Q: What surface of the target does this nanobody cover? The target is a PhnB protein from Bacteroidales, possibly just one domain: MKLTSYLIFNGQAEEAANFYADVLGGKIENLYRYDSMPAESGMPEIPDDFKQKVMHCCIIFPGGSMSAADTLPSDSRNFGNGGHMLTLACDSIAQTEEIYAKLCVGAQKIQCELSEAFFAKRYGEVLDRFGILWALMYEEA

The nanobody starts as: QVQLQESGGGLVQAGGSLRLSCAVSGITFDKYSMYWYRQAPGKQRELVAIILSSGTTAYADSAKGRFTISRDNTKNTVYLQMDNLKPEDTAVYYCNARRPYNQYWGQGTQVTVSS

The predicted pose of the binder on its target:
Amino acid sequence: MKLTSYLIFNGQAEEAANFYADVLGGKIENLYRYDSMPAESGMPEIPDDFKQKVMHCCIIFPGGSMSAADTLPSDSRNFGNGGHMLTLACDSIAQTEEIYAKLCVGAQKIQCELSEAFFAKRYGEVLDRFGILWALMYEEA
Amino acid sequence: QVQLQESGGGLVQAGGSLRLSCAVSGITFDKYSMYWYRQAPGKQRELVAIILSSGTTAYADSAKGRFTISRDNTKNTVYLQMDNLKPEDTAVYYCNARRPYNQYWGQGTQVTVSS
């Protein structure tokens, strides 16, 4: 059994996926857009300006993967920060610092500046430009 | 007692260069990460460049390839070298020093790029 994260956006999923692929040293796979949906699927009619939005994609990177999609415009859900945080257990101090610094570019808030902590050689928290909350840490093995 | 003083701003023609400095006192400078932000009139403050306490750097897309952040821990000073300046770089530039849950801001220095 595996647990993964599925990031939901209101139209920014492709921009976000490209950003995370760059930050994490990964790539986007299995990108499907709404214009590929069968008409008989039972889904609401897709507005023309939404047909190129992401129905599903996967971001593959060293050590893991995430999924991302844009929800339909008819979905009235609020996708605010629901009290959860994505945690990266990094492989080195250098990797932790590089990813942290990249996530901080355009960030909505730097919750905790990356520094040594009593429980880890590096720990930091960033609410990134898309509103995803990250914790980054390096624990010496 | 903590002071962050920016300097090196001014008026420059498009395509020119400026070097901003931020002199820091009252903290253990080498333990702080240093940030440059800017704010144009009517716009939100935006991050320009980062240099972590270790020397690791990152840049906003608007600055990448043109701006270079650096630090001198012996002079407690962070720098922003700005090359190939454009009118859209016109803003007040602020330095910011950060540790976990703790930060300090400078007063800012005006950069004006004329066409």

A: It covers a helix face running from target E97 to C104, and a strand from I110 to E113. The binder's CDR2 lies on the helix, while CDR1 and CDR3 meet the strand. Numbering is sequential along each chain. All structures and outcomes here come from computation, not measurement.

Q: What does L52->Y/Y59->F do in the binder?

A: This mutant scores far below the parent sequence, the best design so far. Binder L52 rests against target E97 and Y100, and binder Y59 grazes target V105. Tyrosine may crowd the helix, but no reliable pose emerges to separate the changes.

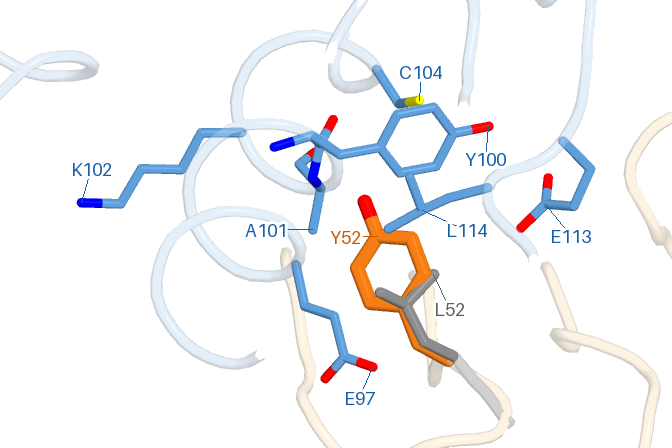
L52->Y overlaid on the parent pose, with the old side chain gray, the new one orange, and target residues including E97 and Y100 blue. In every panel, a dashed line is a polar contact in that particular model; only those that persist from model to model count as bonds in the text.

Q: What about T56->F?

A: Predicted affinity falls. Threonine hydrogen-bonds to target E97. Phenylalanine still touches target E97 and E98 and reaches A101, but cannot make that bond. The hydroxyl seems worth more than the added contacts, which include a hydrogen bond from binder Y35 to target Y100.

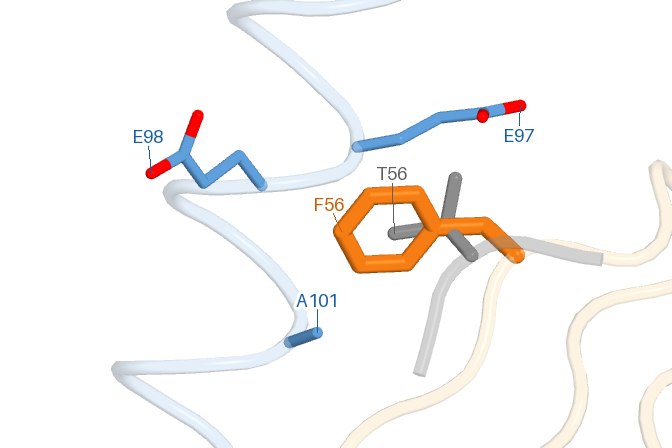
T56->F beside target E97, E98 and A101.

Q: And S33->T/T56->D?

A: It comes out far behind in the prediction, without a dependable pose. Binder S33 and T56 originally hydrogen-bond to target E113 and E97, respectively. Aspartate probably repels E97, though the extra methyl at 33 could also interfere.

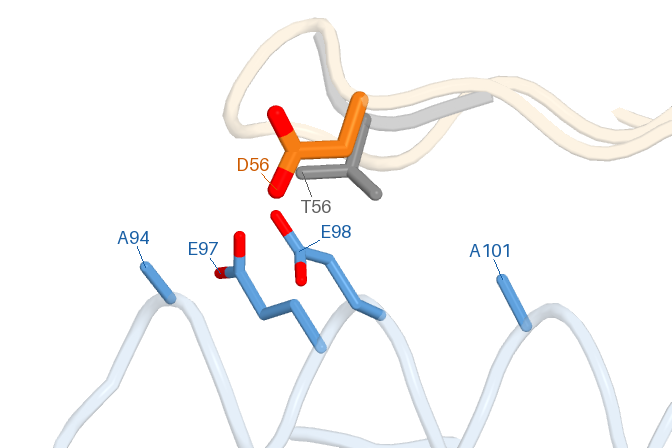
T56->D overlaid on the parent pose near target E97 and E98.

Q: How does Y35->K/Y59->H fare?

A: It is inferior by the score. Binder Y35 lies against target I110 and hydrogen-bonds to E113. Lysine forms a salt bridge with E113 but gives up the ring's packing, perhaps a poor trade. Histidine at 59 still only brushes target V105, yet may share the blame.

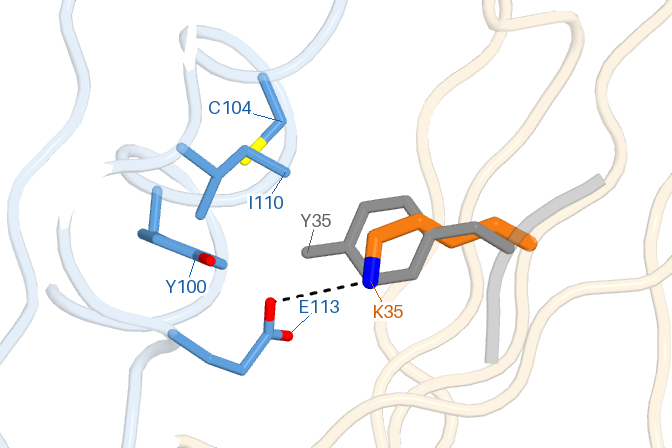
Y35->K among target Y100, C104, I110 and E113.

Q: What happens with L52->N/T56->Y?

A: Predicted affinity falls sharply, and the binder's placement becomes uncertain. The changes remove both the leucine against target Y100 and the threonine bonded to target E97, so either could loosen the hold on the helix.

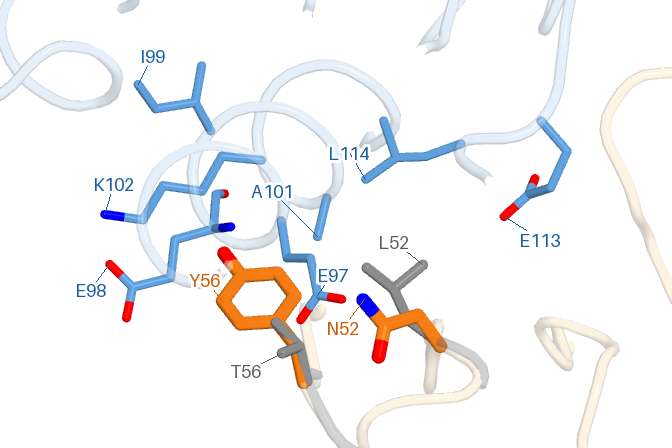
L52->N/T56->Y overlaid on the parent pose near target E97, E98 and A101.

Q: And with I50->T/S54->N?

A: The mutant scores far below the parent sequence and has no trustworthy pose. Binder I50 covers target A101 and C104, a nonpolar patch that the smaller, polar threonine may suit poorly. Asparagine might also disturb the hydrogen bond from binder S54 to target E97.

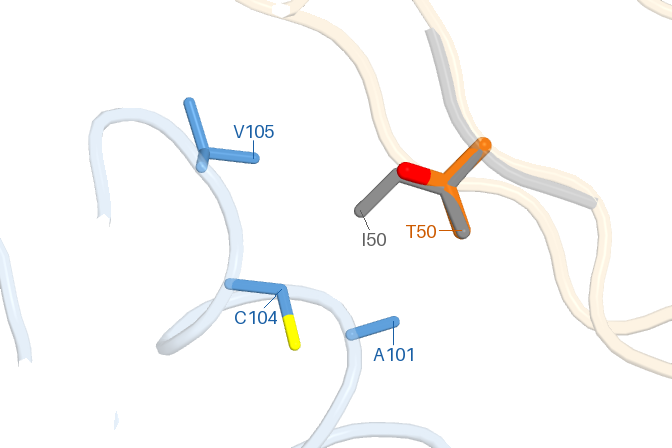
I50->T overlaid on the parent pose by target A101, C104 and V105.

Q: What comes of L52->Y/R98->T?

A: By the score it is far inferior. Besides possible crowding at 52, threonine probably cannot span target I110 and E113 as the long binder R98 does. With the pose unresolved, both explanations are inferences.

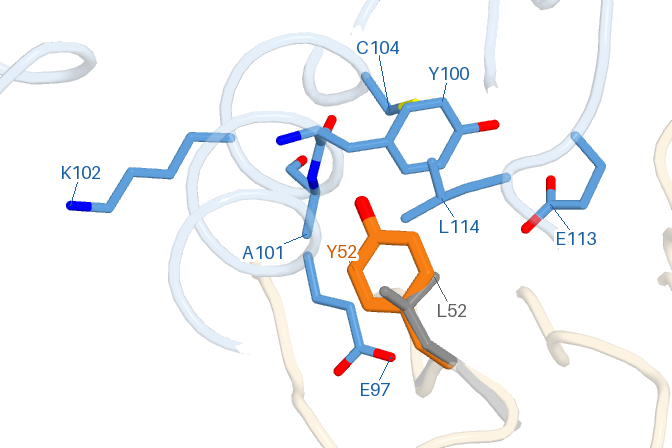
L52->Y overlaid on the parent pose near target E97, Y100 and A101.

Q: How about S54->R/R98->W?

A: The prediction puts it far behind and cannot place it reliably. Bulky replacements may not fit where binder S54 meets target E97, or where binder R98 lines the strand.

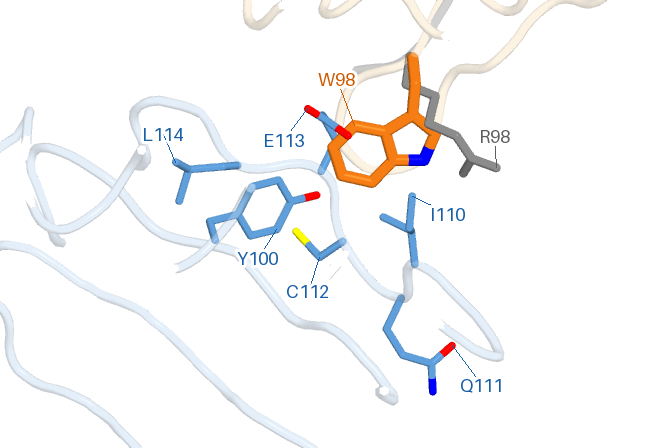
R98->W overlaid on the parent pose beside target I110 and E113.

Q: What does S54->T do?

A: It scores about level, and the parent sequence stays. Threonine keeps the hydrogen bond to target E97 and adds packing against it, suggesting that the hydroxyl is what counts.

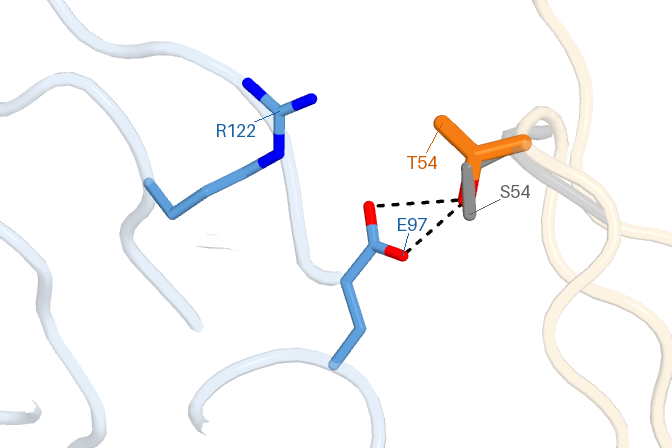
S54->T with target E97 and R122.

Q: And Y59->N?

A: This comes out behind in the prediction. Both side chains merely skim target V105, and binder L47 gains contact with target C104, so the contacts do not explain the loss.

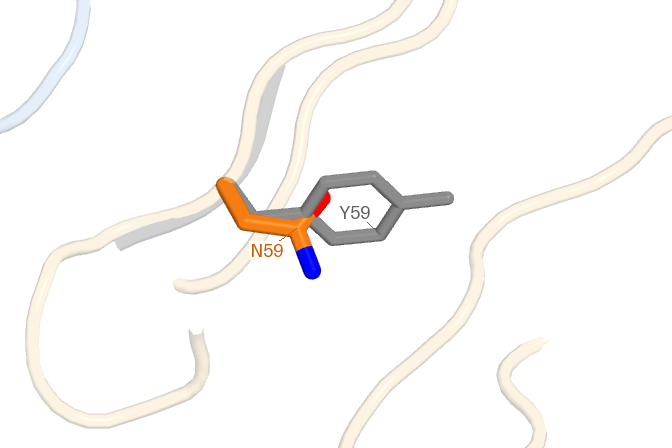
Y59->N, with no target residue near enough to draw.

Q: What about Y35->F?

A: Predicted affinity falls steeply, with no dependable pose. Only the hydroxyl that bonds to target E113 is removed, so a ring alone appears insufficient here.

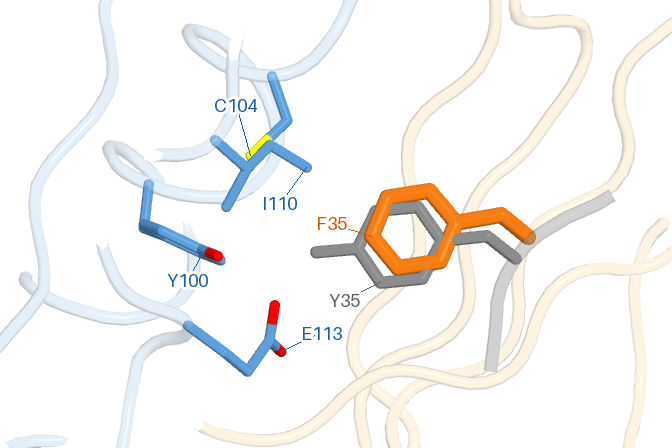
Y35->F among target Y100, C104, I110 and E113.

Q: How does S53->K fare?

A: It scores above the parent sequence and takes its place. Serine has no lasting target contact, whereas lysine hydrogen-bonds to target S115 and forms a salt bridge with E116. Its length and positive charge likely suit this acidic edge. Binder P100 also gains a backbone-to-backbone hydrogen bond with target E113.

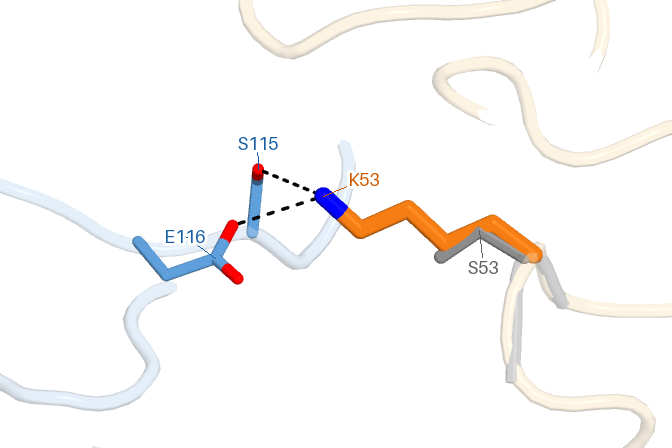
S53->K beside target S115 and E116.

Q: What happens with K53->L/Y101->M?

A: The mutant is far inferior by the score, and its pose is uncertain. Leucine cannot reproduce lysine's polar contacts with target S115 and E116, while methionine replaces the binder ring resting on target C112. Either loss could be responsible.

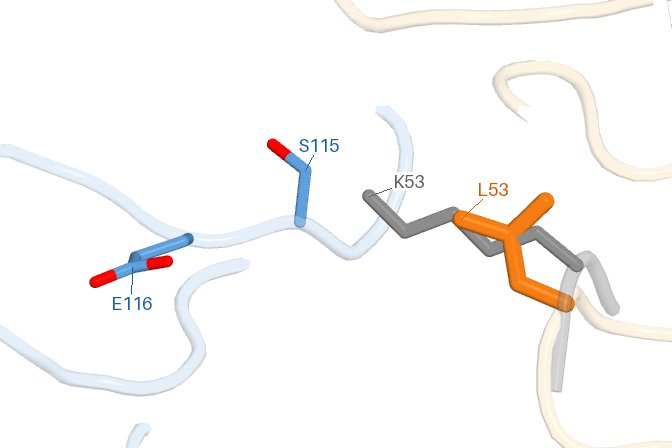
K53->L beside target S115 and E116.

Q: And with A58->N/P100->G?

A: Predicted affinity rises, and both changes join the parent sequence. Asparagine keeps alanine's contact with target A101 and adds a hydrogen bond to its backbone. Glycine gives up proline's packing against target S115, but retains the backbone pairing with E113 and adds a hydrogen bond to that residue, plausibly through the NH that proline lacks.

Meanwhile, binder Y35 leaves target E113 to bond with target Y100, and binder L47 and I50 pack more extensively against the helix. Neither change can be credited alone.

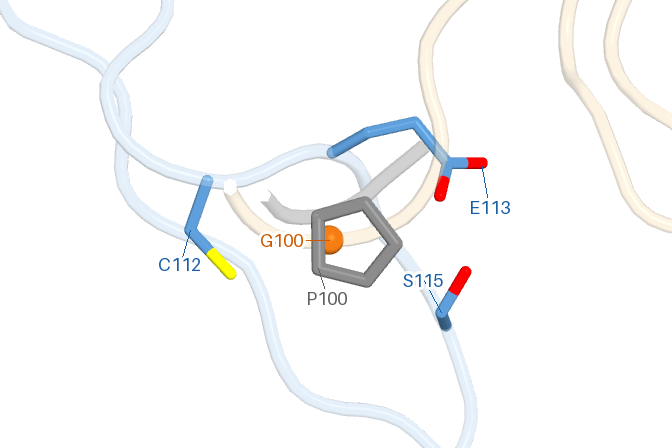
P100->G with target C112, E113 and S115.

Q: What comes of N58->W/R99->Y?

A: It lands far behind in the prediction, lacking a reliable pose. Tryptophan may be too large where binder N58 bonds to target A101. Binder R99 only grazes target E113 and S115, but its replacement could matter too.

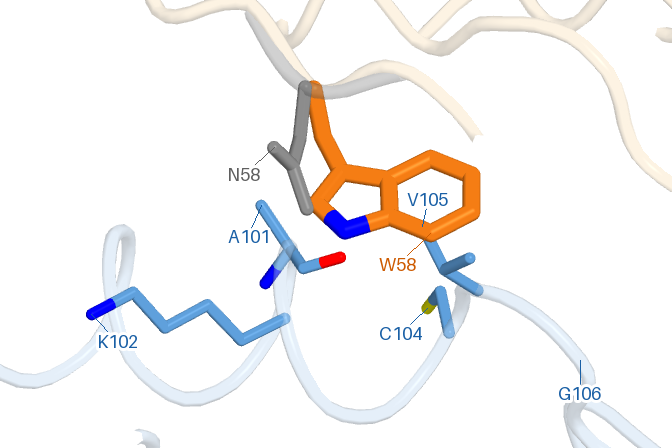
N58->W overlaid on the parent pose near target A101, K102 and V105.

Q: And R99->T?

A: It scores far below the parent sequence. Threonine, like arginine, hardly meets target E113 and S115, so the contacts offer no explanation. Arginine might support the loop's shape or complement the acidic surface from a distance.

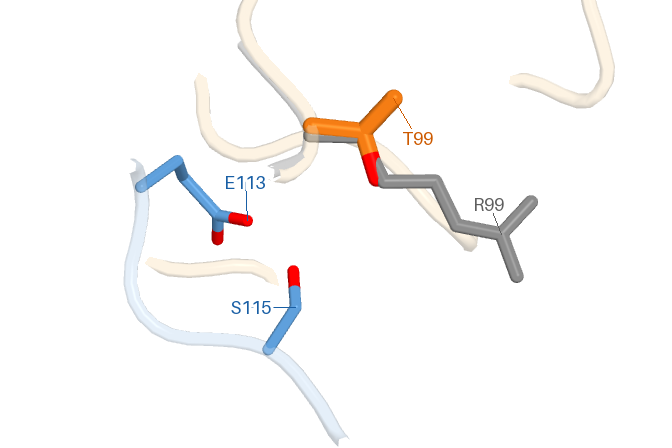
R99->T near target E113 and S115.

Q: Which design is best overall?

A: The one carrying S53->K/A58->N/P100->G, which scores far above the start and has a confidently modelled interface: QVQLQESGGGLVQAGGSLRLSCAVSGITFDKYSMYWYRQAPGKQRELVAIILKSGTTNYADSAKGRFTISRDNTKNTVYLQMDNLKPEDTAVYYCNARRGYNQYWGQGTQVTVSS

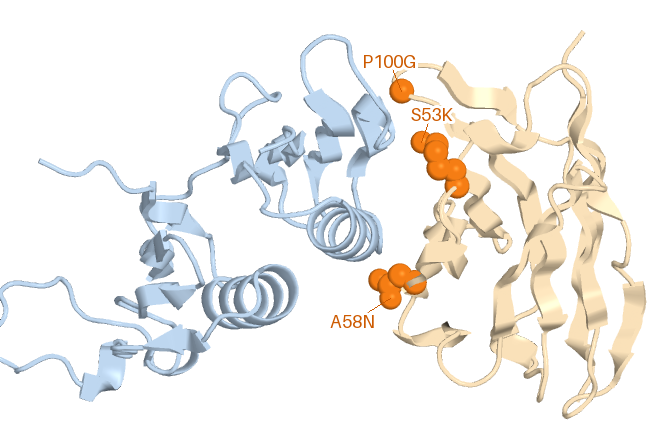
The whole final complex, target pale blue and binder pale orange, with S53->K/A58->N/P100->G as orange spheres.

Q: What does this target want from a binder?

A: Along the helix, the predictions favor small hydroxyl side chains at binder 54 and 56 for target E97. Aliphatic binder L47, I50 and L52 cover the patch formed by target Y100, A101, C104 and V105. Binder Y35 links helix and strand, bonding to target Y100 and lying against I110.

Along the strand, target E113 is the hub, engaged by binder S33, R98 and the backbone of G100, a glycine favored together with N58 at the helix. Binder 53 is best long and positive: in the final model, its lysine pairs with target E113 rather than E116 and hydrogen-bonds to S115 and the L114 backbone. Binder Y101 covers target Q111 and C112 and bonds to E125.

The predictions argue against removing the hydroxyl at binder 35 or 56, and for keeping Y59 and R99 despite their sparse contacts. Less certainly, since the evidence comes from paired changes, they disfavor an acid facing target E97 and bulky aromatics at binder 52, 58 or 98.